User: What surface of the DUF4377 domain-containing protein does this nanobody cover?

Target: MKNMIILLTLVLSLSPMVQEQTITATYNGFEDDTYYFSGEDGNPYEFQDVDDSVWDSFDLLDASTVDRLYKVSYTIDEELDNETGDTYESYRITKLVLIK

Starting nanobody: AVQLQASGGGFVQPGGSLRLSCAASGLIFSNNGLGWFRQAPGKEREFVSAIKWSIPTTYYADSVKGRFTISRDNSKNTVYLQMNSLRAEDTATYYCARVKGFRENRVNTESNADVWGQGTQVTVSS

A model of the two together, with the target as the first chain:
């Protein structure tokens, strides 16, 4: 009985609650509600939202930020579509650090 | 893509009130906001007010502070602009826009807006 409680607690603690992830990627630009990055891992990354504090350092709507390499911190949020009542995943940039 | 529909414009006497609505169809993300800009004939479009979508942080142009109140109803995907104590200089076409980045030096510029609705006319005249 104690072992089952511990296992259940571990499963709940491993649930996909908000976790910050970090990648190194080149910014490709903003188009059609999406911020496009090309990861150094070879994967494309598409973000829908950006925390307000990032805008203090980087205007992601401005061409001067494009084609540069960043350390990108992000979360994957579960959000509500107010029109349908359905939930969906949103990739949100929480921190951006210029590398070069 | 998001589409924005502004409504509630009309004719009103000085000192009167109007309430504008901006209804969004499509997704509005937590750090986005909706804002109001206006343009009188022969003038540049100017910022009026904006509200953040998830946290009700508000901004107002100095010319409307104390007279206009912006609010939101996320269950209806709608933002409202309550305009009180209207003056002749408030006569303009009012545009709703989606805005990004909620900082004092950014929220009040047209370059911060990436989606625009159709205008609704407000005419303040005796």

Advisor: It covers an acidic patch of strands, loops and helix, where target carboxylates such as Asp33, Asp49, Asp56 and Asp59 lie among the aromatic rings of Phe30, Trp55 and Tyr88. All structures and binding effects here are computed predictions, not laboratory measurements. Numbering is sequential along each chain rather than by an antibody scheme. Each variant is compared with the baseline, meaning the best design so far.

User: Is binding better after G26I with R103N, or not?

Advisor: It's predicted to be worse. In the baseline, the backbone of CDR1's Gly26 hydrogen-bonds to target Glu83, and CDR3's Arg103 forms a salt bridge with target Asp56. Losing that charge may matter, but the variant has no reliable pose, and neither change is tested separately.

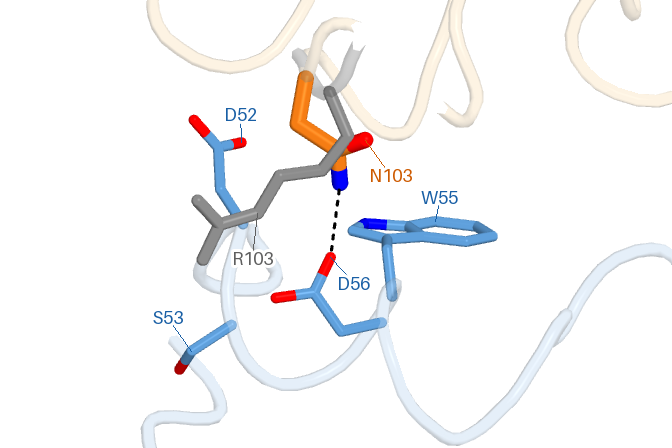
R103N near target Asp52 and Asp56, with the old side chain gray, the new one orange and target residues blue. The close-ups each come from a single predicted structure, whose polar contacts are dashed; the discussion ignores those that don't recur across predictions.

User: Are F29S and K52R likely to make the binder stickier?

Advisor: No, the prediction is less sticky. Phe29 in CDR1 rests against target Gln48, Asp49 and Tyr88, while Lys52 in CDR2 pairs with target Asp52. Arginine keeps the charge, whereas serine gives up a broad ring, but the new contacts are too uncertain to read.

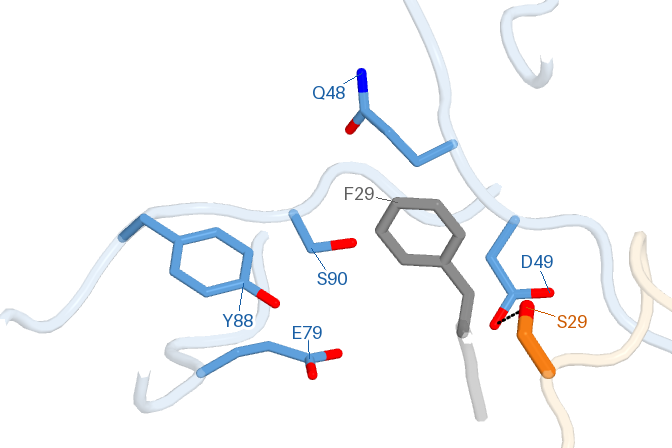
F29S beside target Gln48, Asp49 and Tyr88.

User: Describe how the variant with F29V and W53L binds.

Advisor: It is modelled to bind more weakly than the baseline. The binder loses both Phe29's ring and CDR2's Trp53, which only grazes target Asn82. The first seems the greater loss, though no dependable pose confirms that.

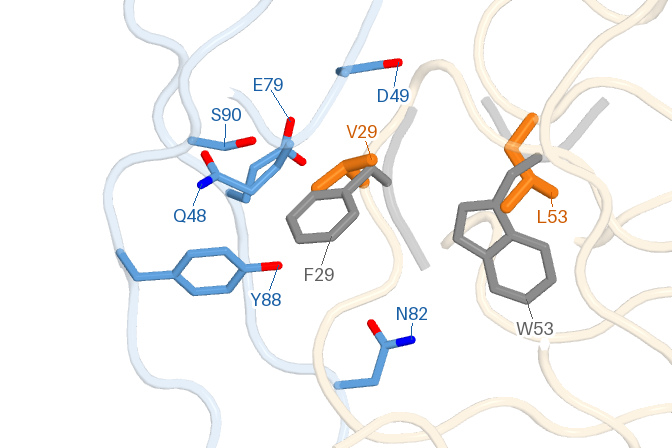
F29V and W53L with target Gln48, Asp49, Asn82 and Tyr88.

User: Would F29L alone help or hurt?

Advisor: It is expected to hurt. The variant cannot be placed with confidence, but since leucine is also hydrophobic, the site at target Gln48, Asp49 and Tyr88 may need phenylalanine's size and flatness.

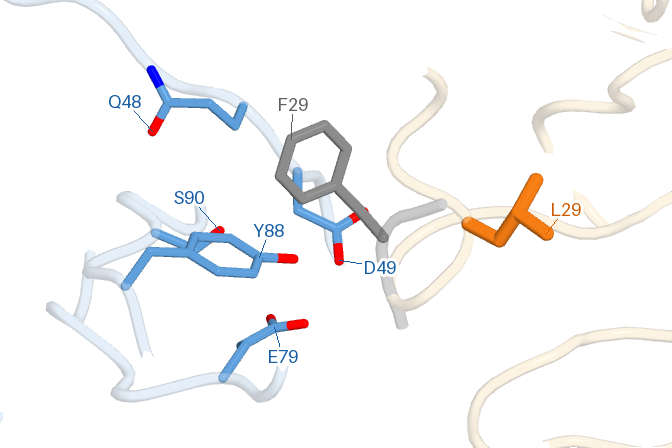
F29L laid onto the earlier design's pose, near target Gln48, Asp49 and Tyr88.

User: Is the G26Y variant predicted to bind more strongly?

Advisor: No, predicted binding is weaker, and the pose is uncertain. Glycine allows backbone shapes that other residues resist, so tyrosine might disturb the turn that hydrogen-bonds to target Glu83.

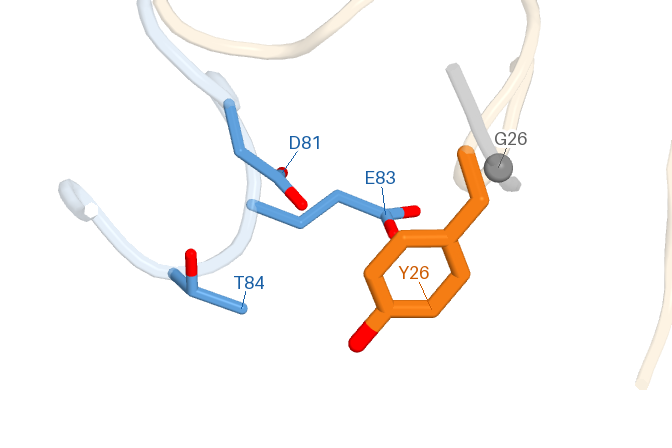
G26Y laid onto the earlier design's pose, near target Asp81, Glu83 and Thr84.

User: Is binding better after L27F with F29S?

Advisor: No, it's computed to be worse. Binder Leu27 lies against target Asp81 and Tyr88, sharing the latter with binder Phe29. A ring at position 27 apparently cannot replace the one at 29, although no trustworthy pose shows why. The starting design remains the baseline.

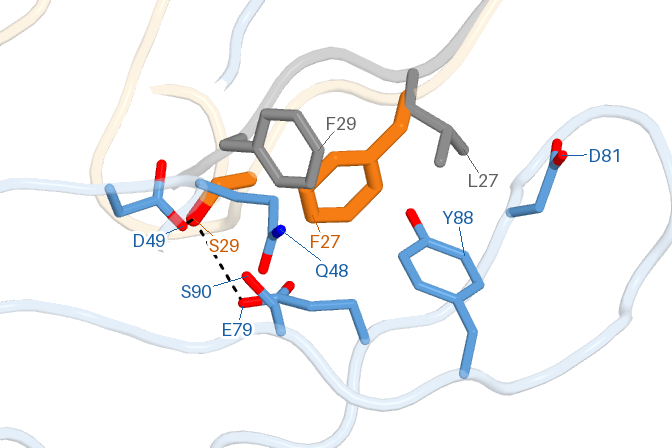
L27F and F29S with target Asp49, Asp81 and Tyr88.

User: Is I55D likely to make the binder stickier?

Advisor: Yes, it is predicted to be far stickier, and I55D enters the baseline. Neither residue at this CDR2 position keeps a steady contact with the target, so contacts don't explain the gain. An effect on loop shape is one possibility.

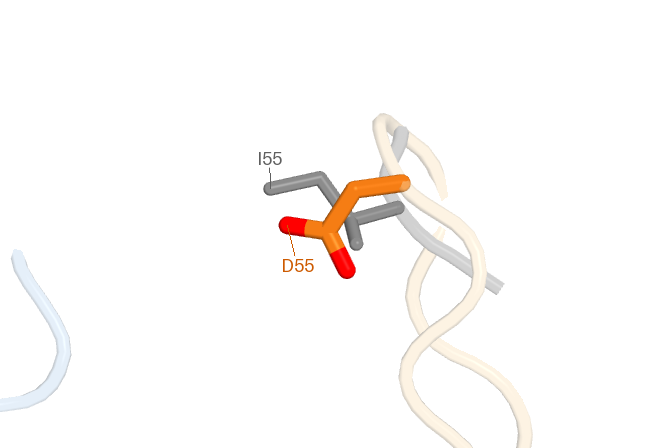
I55D, with no target residue close enough to be drawn.

User: How does the variant with P56G and K100R compare?

Advisor: Its modelled binding is weaker than the baseline's. In CDR3, Arg100 keeps lysine's packing against target Phe30 and Trp55 and adds a hydrogen bond to target Tyr35, but binder Arg106 comes off that tryptophan. Binder position 56 makes no lasting contact either way, though glycine could loosen CDR2.

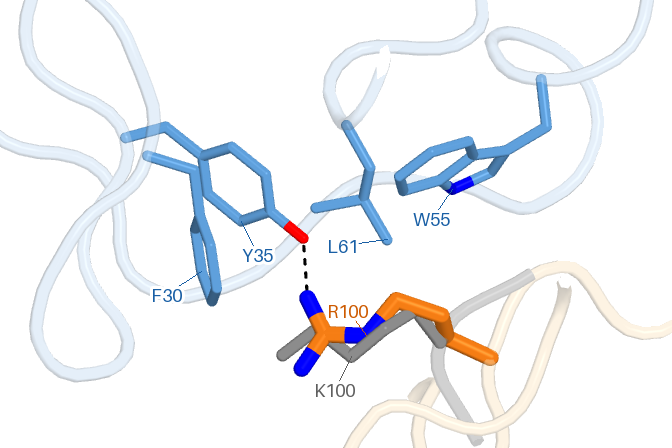
K100R among target Phe30, Tyr35, Trp55 and Leu61.

User: Would K52N with R103N help or hurt?

Advisor: Hurt, according to the prediction. Two salt bridges disappear: binder Asn52 scarcely reaches target Asp52, and binder Asn103 offers only a hydrogen bond to target Asp56. Short, neutral amides probably suit this acidic helix less than long, positive side chains do.

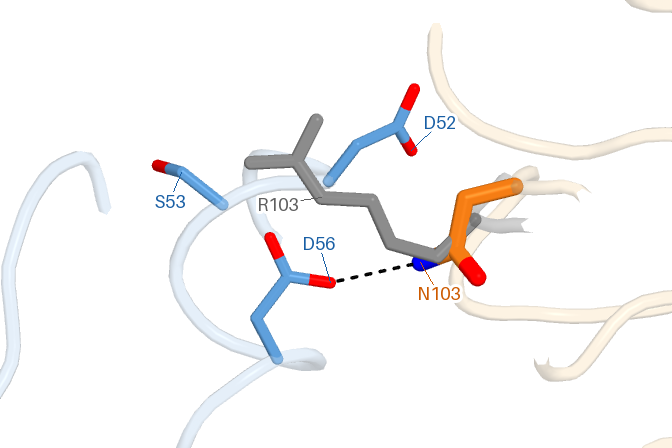
R103N beside target Asp52, Ser53 and Asp56.

User: Is the variant with K100R and E110P predicted to bind more strongly?

Advisor: Yes, predicted binding is stronger, and both changes carry forward. Arg100 retains the packing on target Phe30 and Trp55, adding a hydrogen bond to target Tyr35 and, this time, a salt bridge to target Asp33. CDR3 position 110 has no stable contact before or after. Since K100R also appears in a losing pair, it cannot take the credit alone.

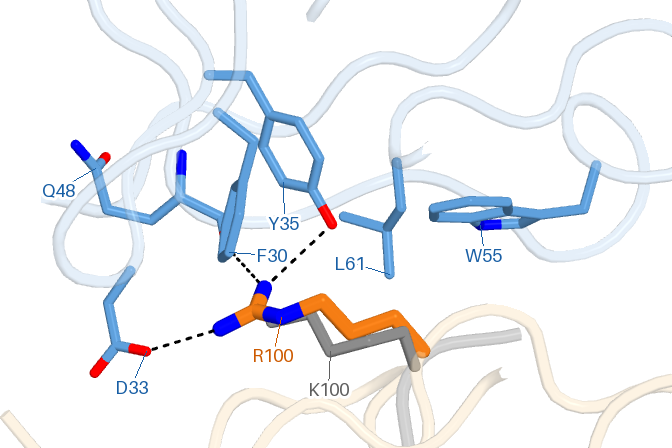
K100R with target Phe30, Asp33, Tyr35 and Trp55.

User: Is binding better after R106H, or not?

Advisor: It's predicted to be far worse. CDR3's Arg106 lies on target Trp55 and forms a salt bridge with target Asp59, whereas histidine merely brushes that aspartate. Being shorter and mostly neutral, it seems unable to do either job.

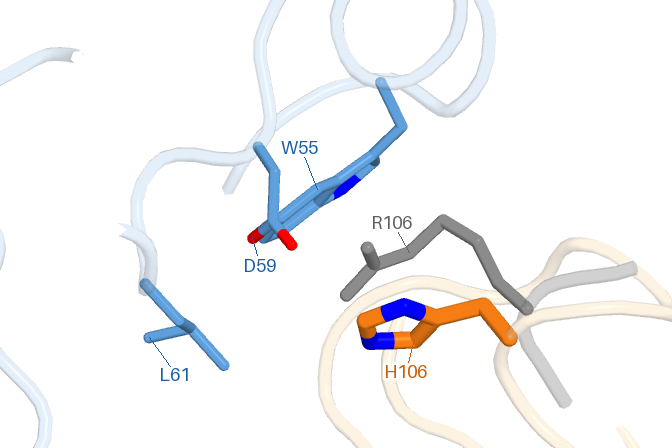
R106H near target Trp55, Asp59 and Leu61.

User: Is F29S by itself likely to make the binder stickier?

Advisor: No, it is expected to be less sticky. Binder Phe29 now touches target Asp33, Gln48, Asp49 and Tyr88. Serine stays against Asp49 and hydrogen-bonds to Gln48's backbone, but that apparently fails to repay the lost packing.

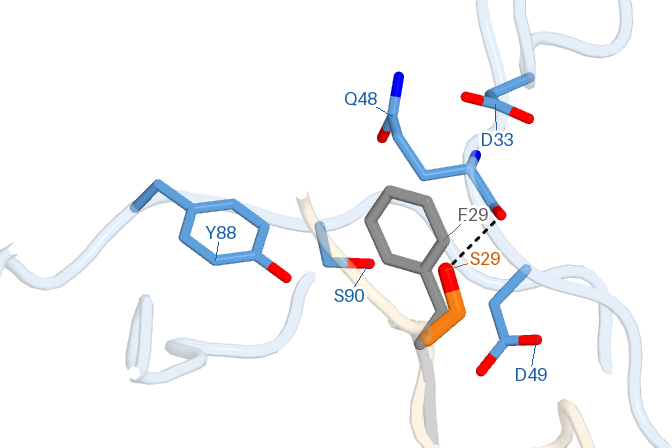
F29S among target Asp33, Gln48, Asp49 and Tyr88.

User: Describe how the variant with G26E and S30R binds.

Advisor: It is modelled to bind far more weakly than the baseline. Glu26 loses the backbone bond to target Glu83 and brings negative charge near target Asp33. In CDR1, Arg30 trades serine's hydrogen bonds to target Asp49 and Glu79 for salt bridges with target Asp77 and Glu79, but sits against the target's positive Arg92. Repulsion and lost bonds may outweigh the new pairings.

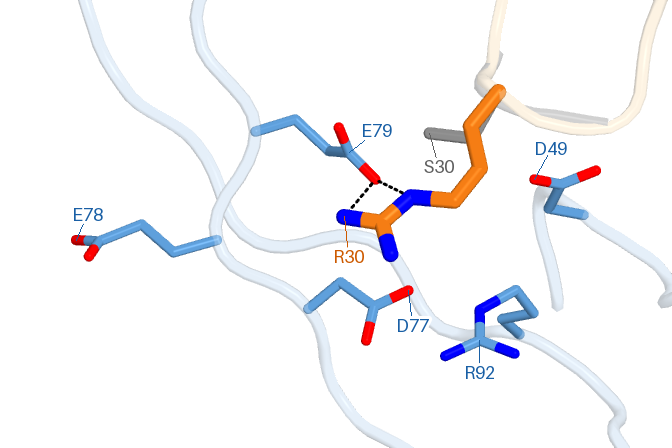
S30R with target Asp49, Asp77, Glu79 and Arg92.

User: Would V99I with N112A help or hurt?

Advisor: They are predicted to help, and both CDR3 changes join the baseline. Position 99 has no consistent contact either way, while position 112 goes from skimming target Asp59 and Leu61 to skimming only the leucine. These contacts explain little, though binder Asp114 regains packing on target Phe30, perhaps because the loop settles differently.

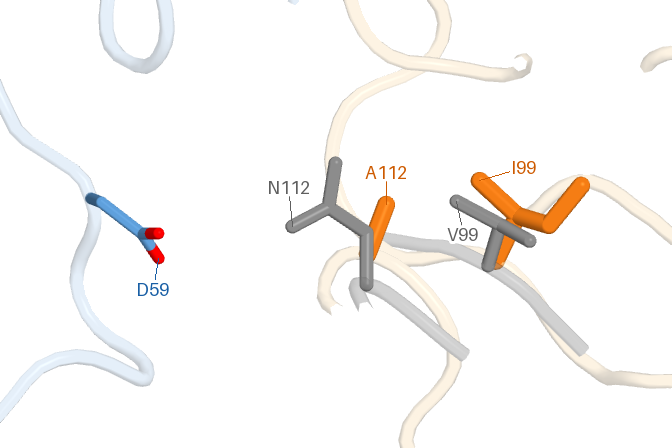
V99I and N112A with target Asp59.

User: Is the R100Y variant predicted to bind more strongly?

Advisor: No, computed binding is weaker. Tyrosine preserves the packing against target Phe30, Trp55 and Leu61, but loses the salt bridge to Asp33 and the hydrogen bonds to Tyr35 and Gln48's backbone. This suggests the site rewards arginine's charged tip as well as its bulk.

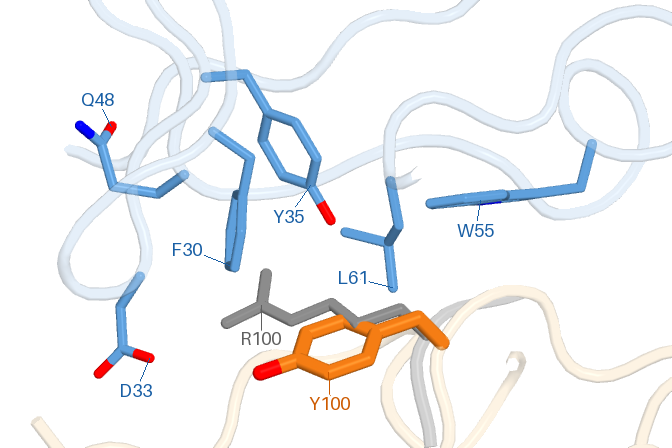
R100Y among target Phe30, Asp33, Tyr35 and Trp55.

User: Is binding better after S30I with R103H?

Advisor: No, it's predicted to be worse. Ile30 keeps the backbone bond to target Asp49 and leans on target Glu79 and Arg92, but has no hydroxyl to bond with that glutamate. His103 replaces the salt bridge to target Asp56 with a hydrogen bond and packing. Either loss could be responsible.

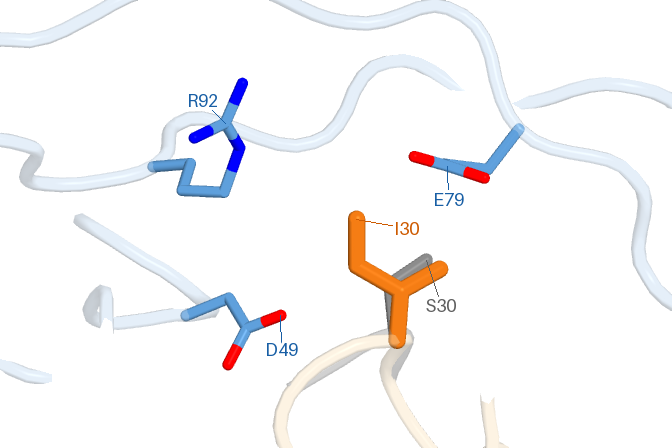
S30I beside target Asp49, Glu79 and Arg92.

User: Are F29I and R100N likely to make the binder stickier?

Advisor: No, less sticky is the prediction. Ile29 still meets target Gln48 and Asp49 but misses Asp33 and Tyr88. Asn100 holds on to target Tyr35, Trp55 and Leu61 while losing Phe30, Gln48 and the Asp33 salt bridge. Both replacements seem too small to span their sites.

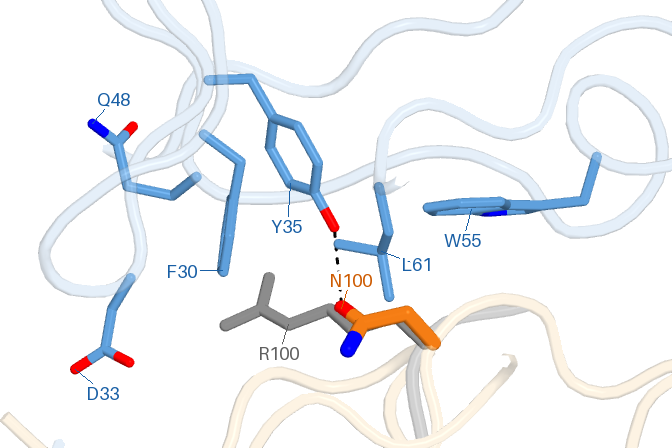
R100N with target Phe30, Asp33, Tyr35 and Trp55.

User: How does the variant with N32D and W53M compare?

Advisor: Its modelled binding is far weaker than the baseline's. CDR1's Asn32 lightly touches target Asp49, so aspartate there puts like charges together. Met53 loses tryptophan's faint contact with target Asn82, and binder Ser30 loses its bond to target Glu79. Repulsion is a plausible cause, but the two changes aren't separated.

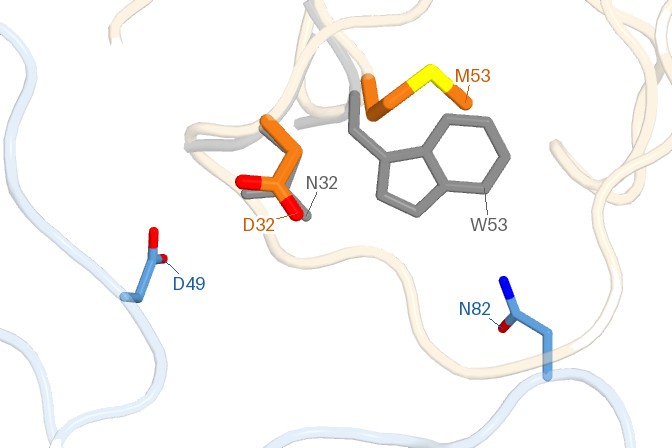
N32D and W53M with target Asp49 and Asn82.

User: Would R98Y help or hurt?

Advisor: It is expected to hurt. CDR3's Arg98 forms a salt bridge with target Asp33, while tyrosine finds no steady partner. Binder Arg100 and Phe102 also lose hydrogen bonds to target Gln48 and Asp52, respectively, suggesting the disturbance spreads along the loop.

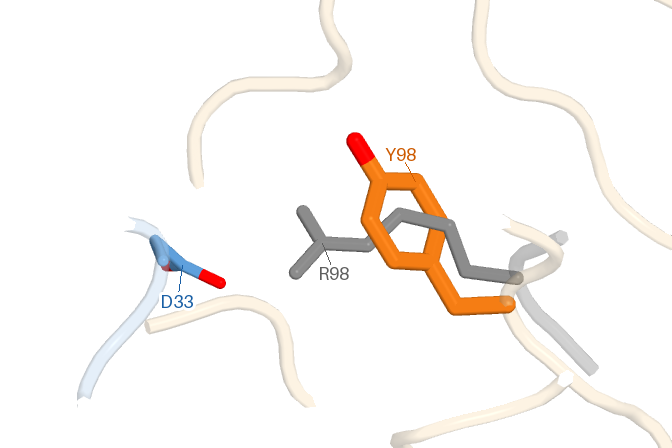
R98Y near target Asp33.

User: Which design comes out best overall?

Advisor: The one carrying I55D, V99I, K100R, E110P and N112A. It is predicted to bind far better than the start, with a confidently modelled interface.

Its sequence: AVQLQASGGGFVQPGGSLRLSCAASGLIFSNNGLGWFRQAPGKEREFVSAIKWSDPTTYYADSVKGRFTISRDNSKNTVYLQMNSLRAEDTATYYCARIRGFRENRVNTPSAADVWGQGTQVTVSS

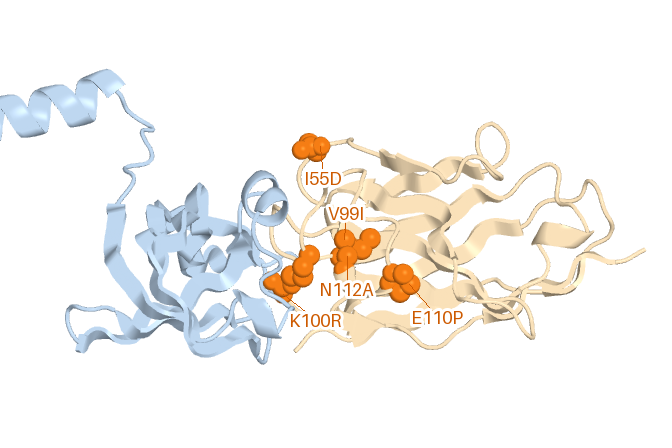
The whole final complex, with the target pale blue, the binder pale orange and side chains that differ from the start as orange spheres.

User: What does this target want from a binder?

Advisor: The predictions favor long, positive side chains facing its carboxylates. Binder Arg98 and Arg100 pair with target Asp33, and binder Arg106 with target Asp59; the latter two arginines also pack against target Trp55. Binder Lys52 and Arg103 pair with target Asp52 and Asp56, though the evidence for them comes only from combined changes.

In CDR1, they favor glycine at 26, the phenylalanine ring at 29 and probably a small hydroxyl side chain at 30, alongside Leu27's packing and Asn31's hydrogen bonds. Away from the main contacts, they favor binder Asp55, Ile99 together with Ala112, and Pro110 in company with Arg100.

They argue against shrinking binder Phe29, enlarging Gly26, neutralizing the interface arginines, or placing like charges beside target Asp33, Asp49 or Arg92. Placement seems to matter more than net charge: an added aspartate is strongly favored at binder position 55, clear of the acidic surface, while both variants that put a new acid next to a target aspartate fare far worse.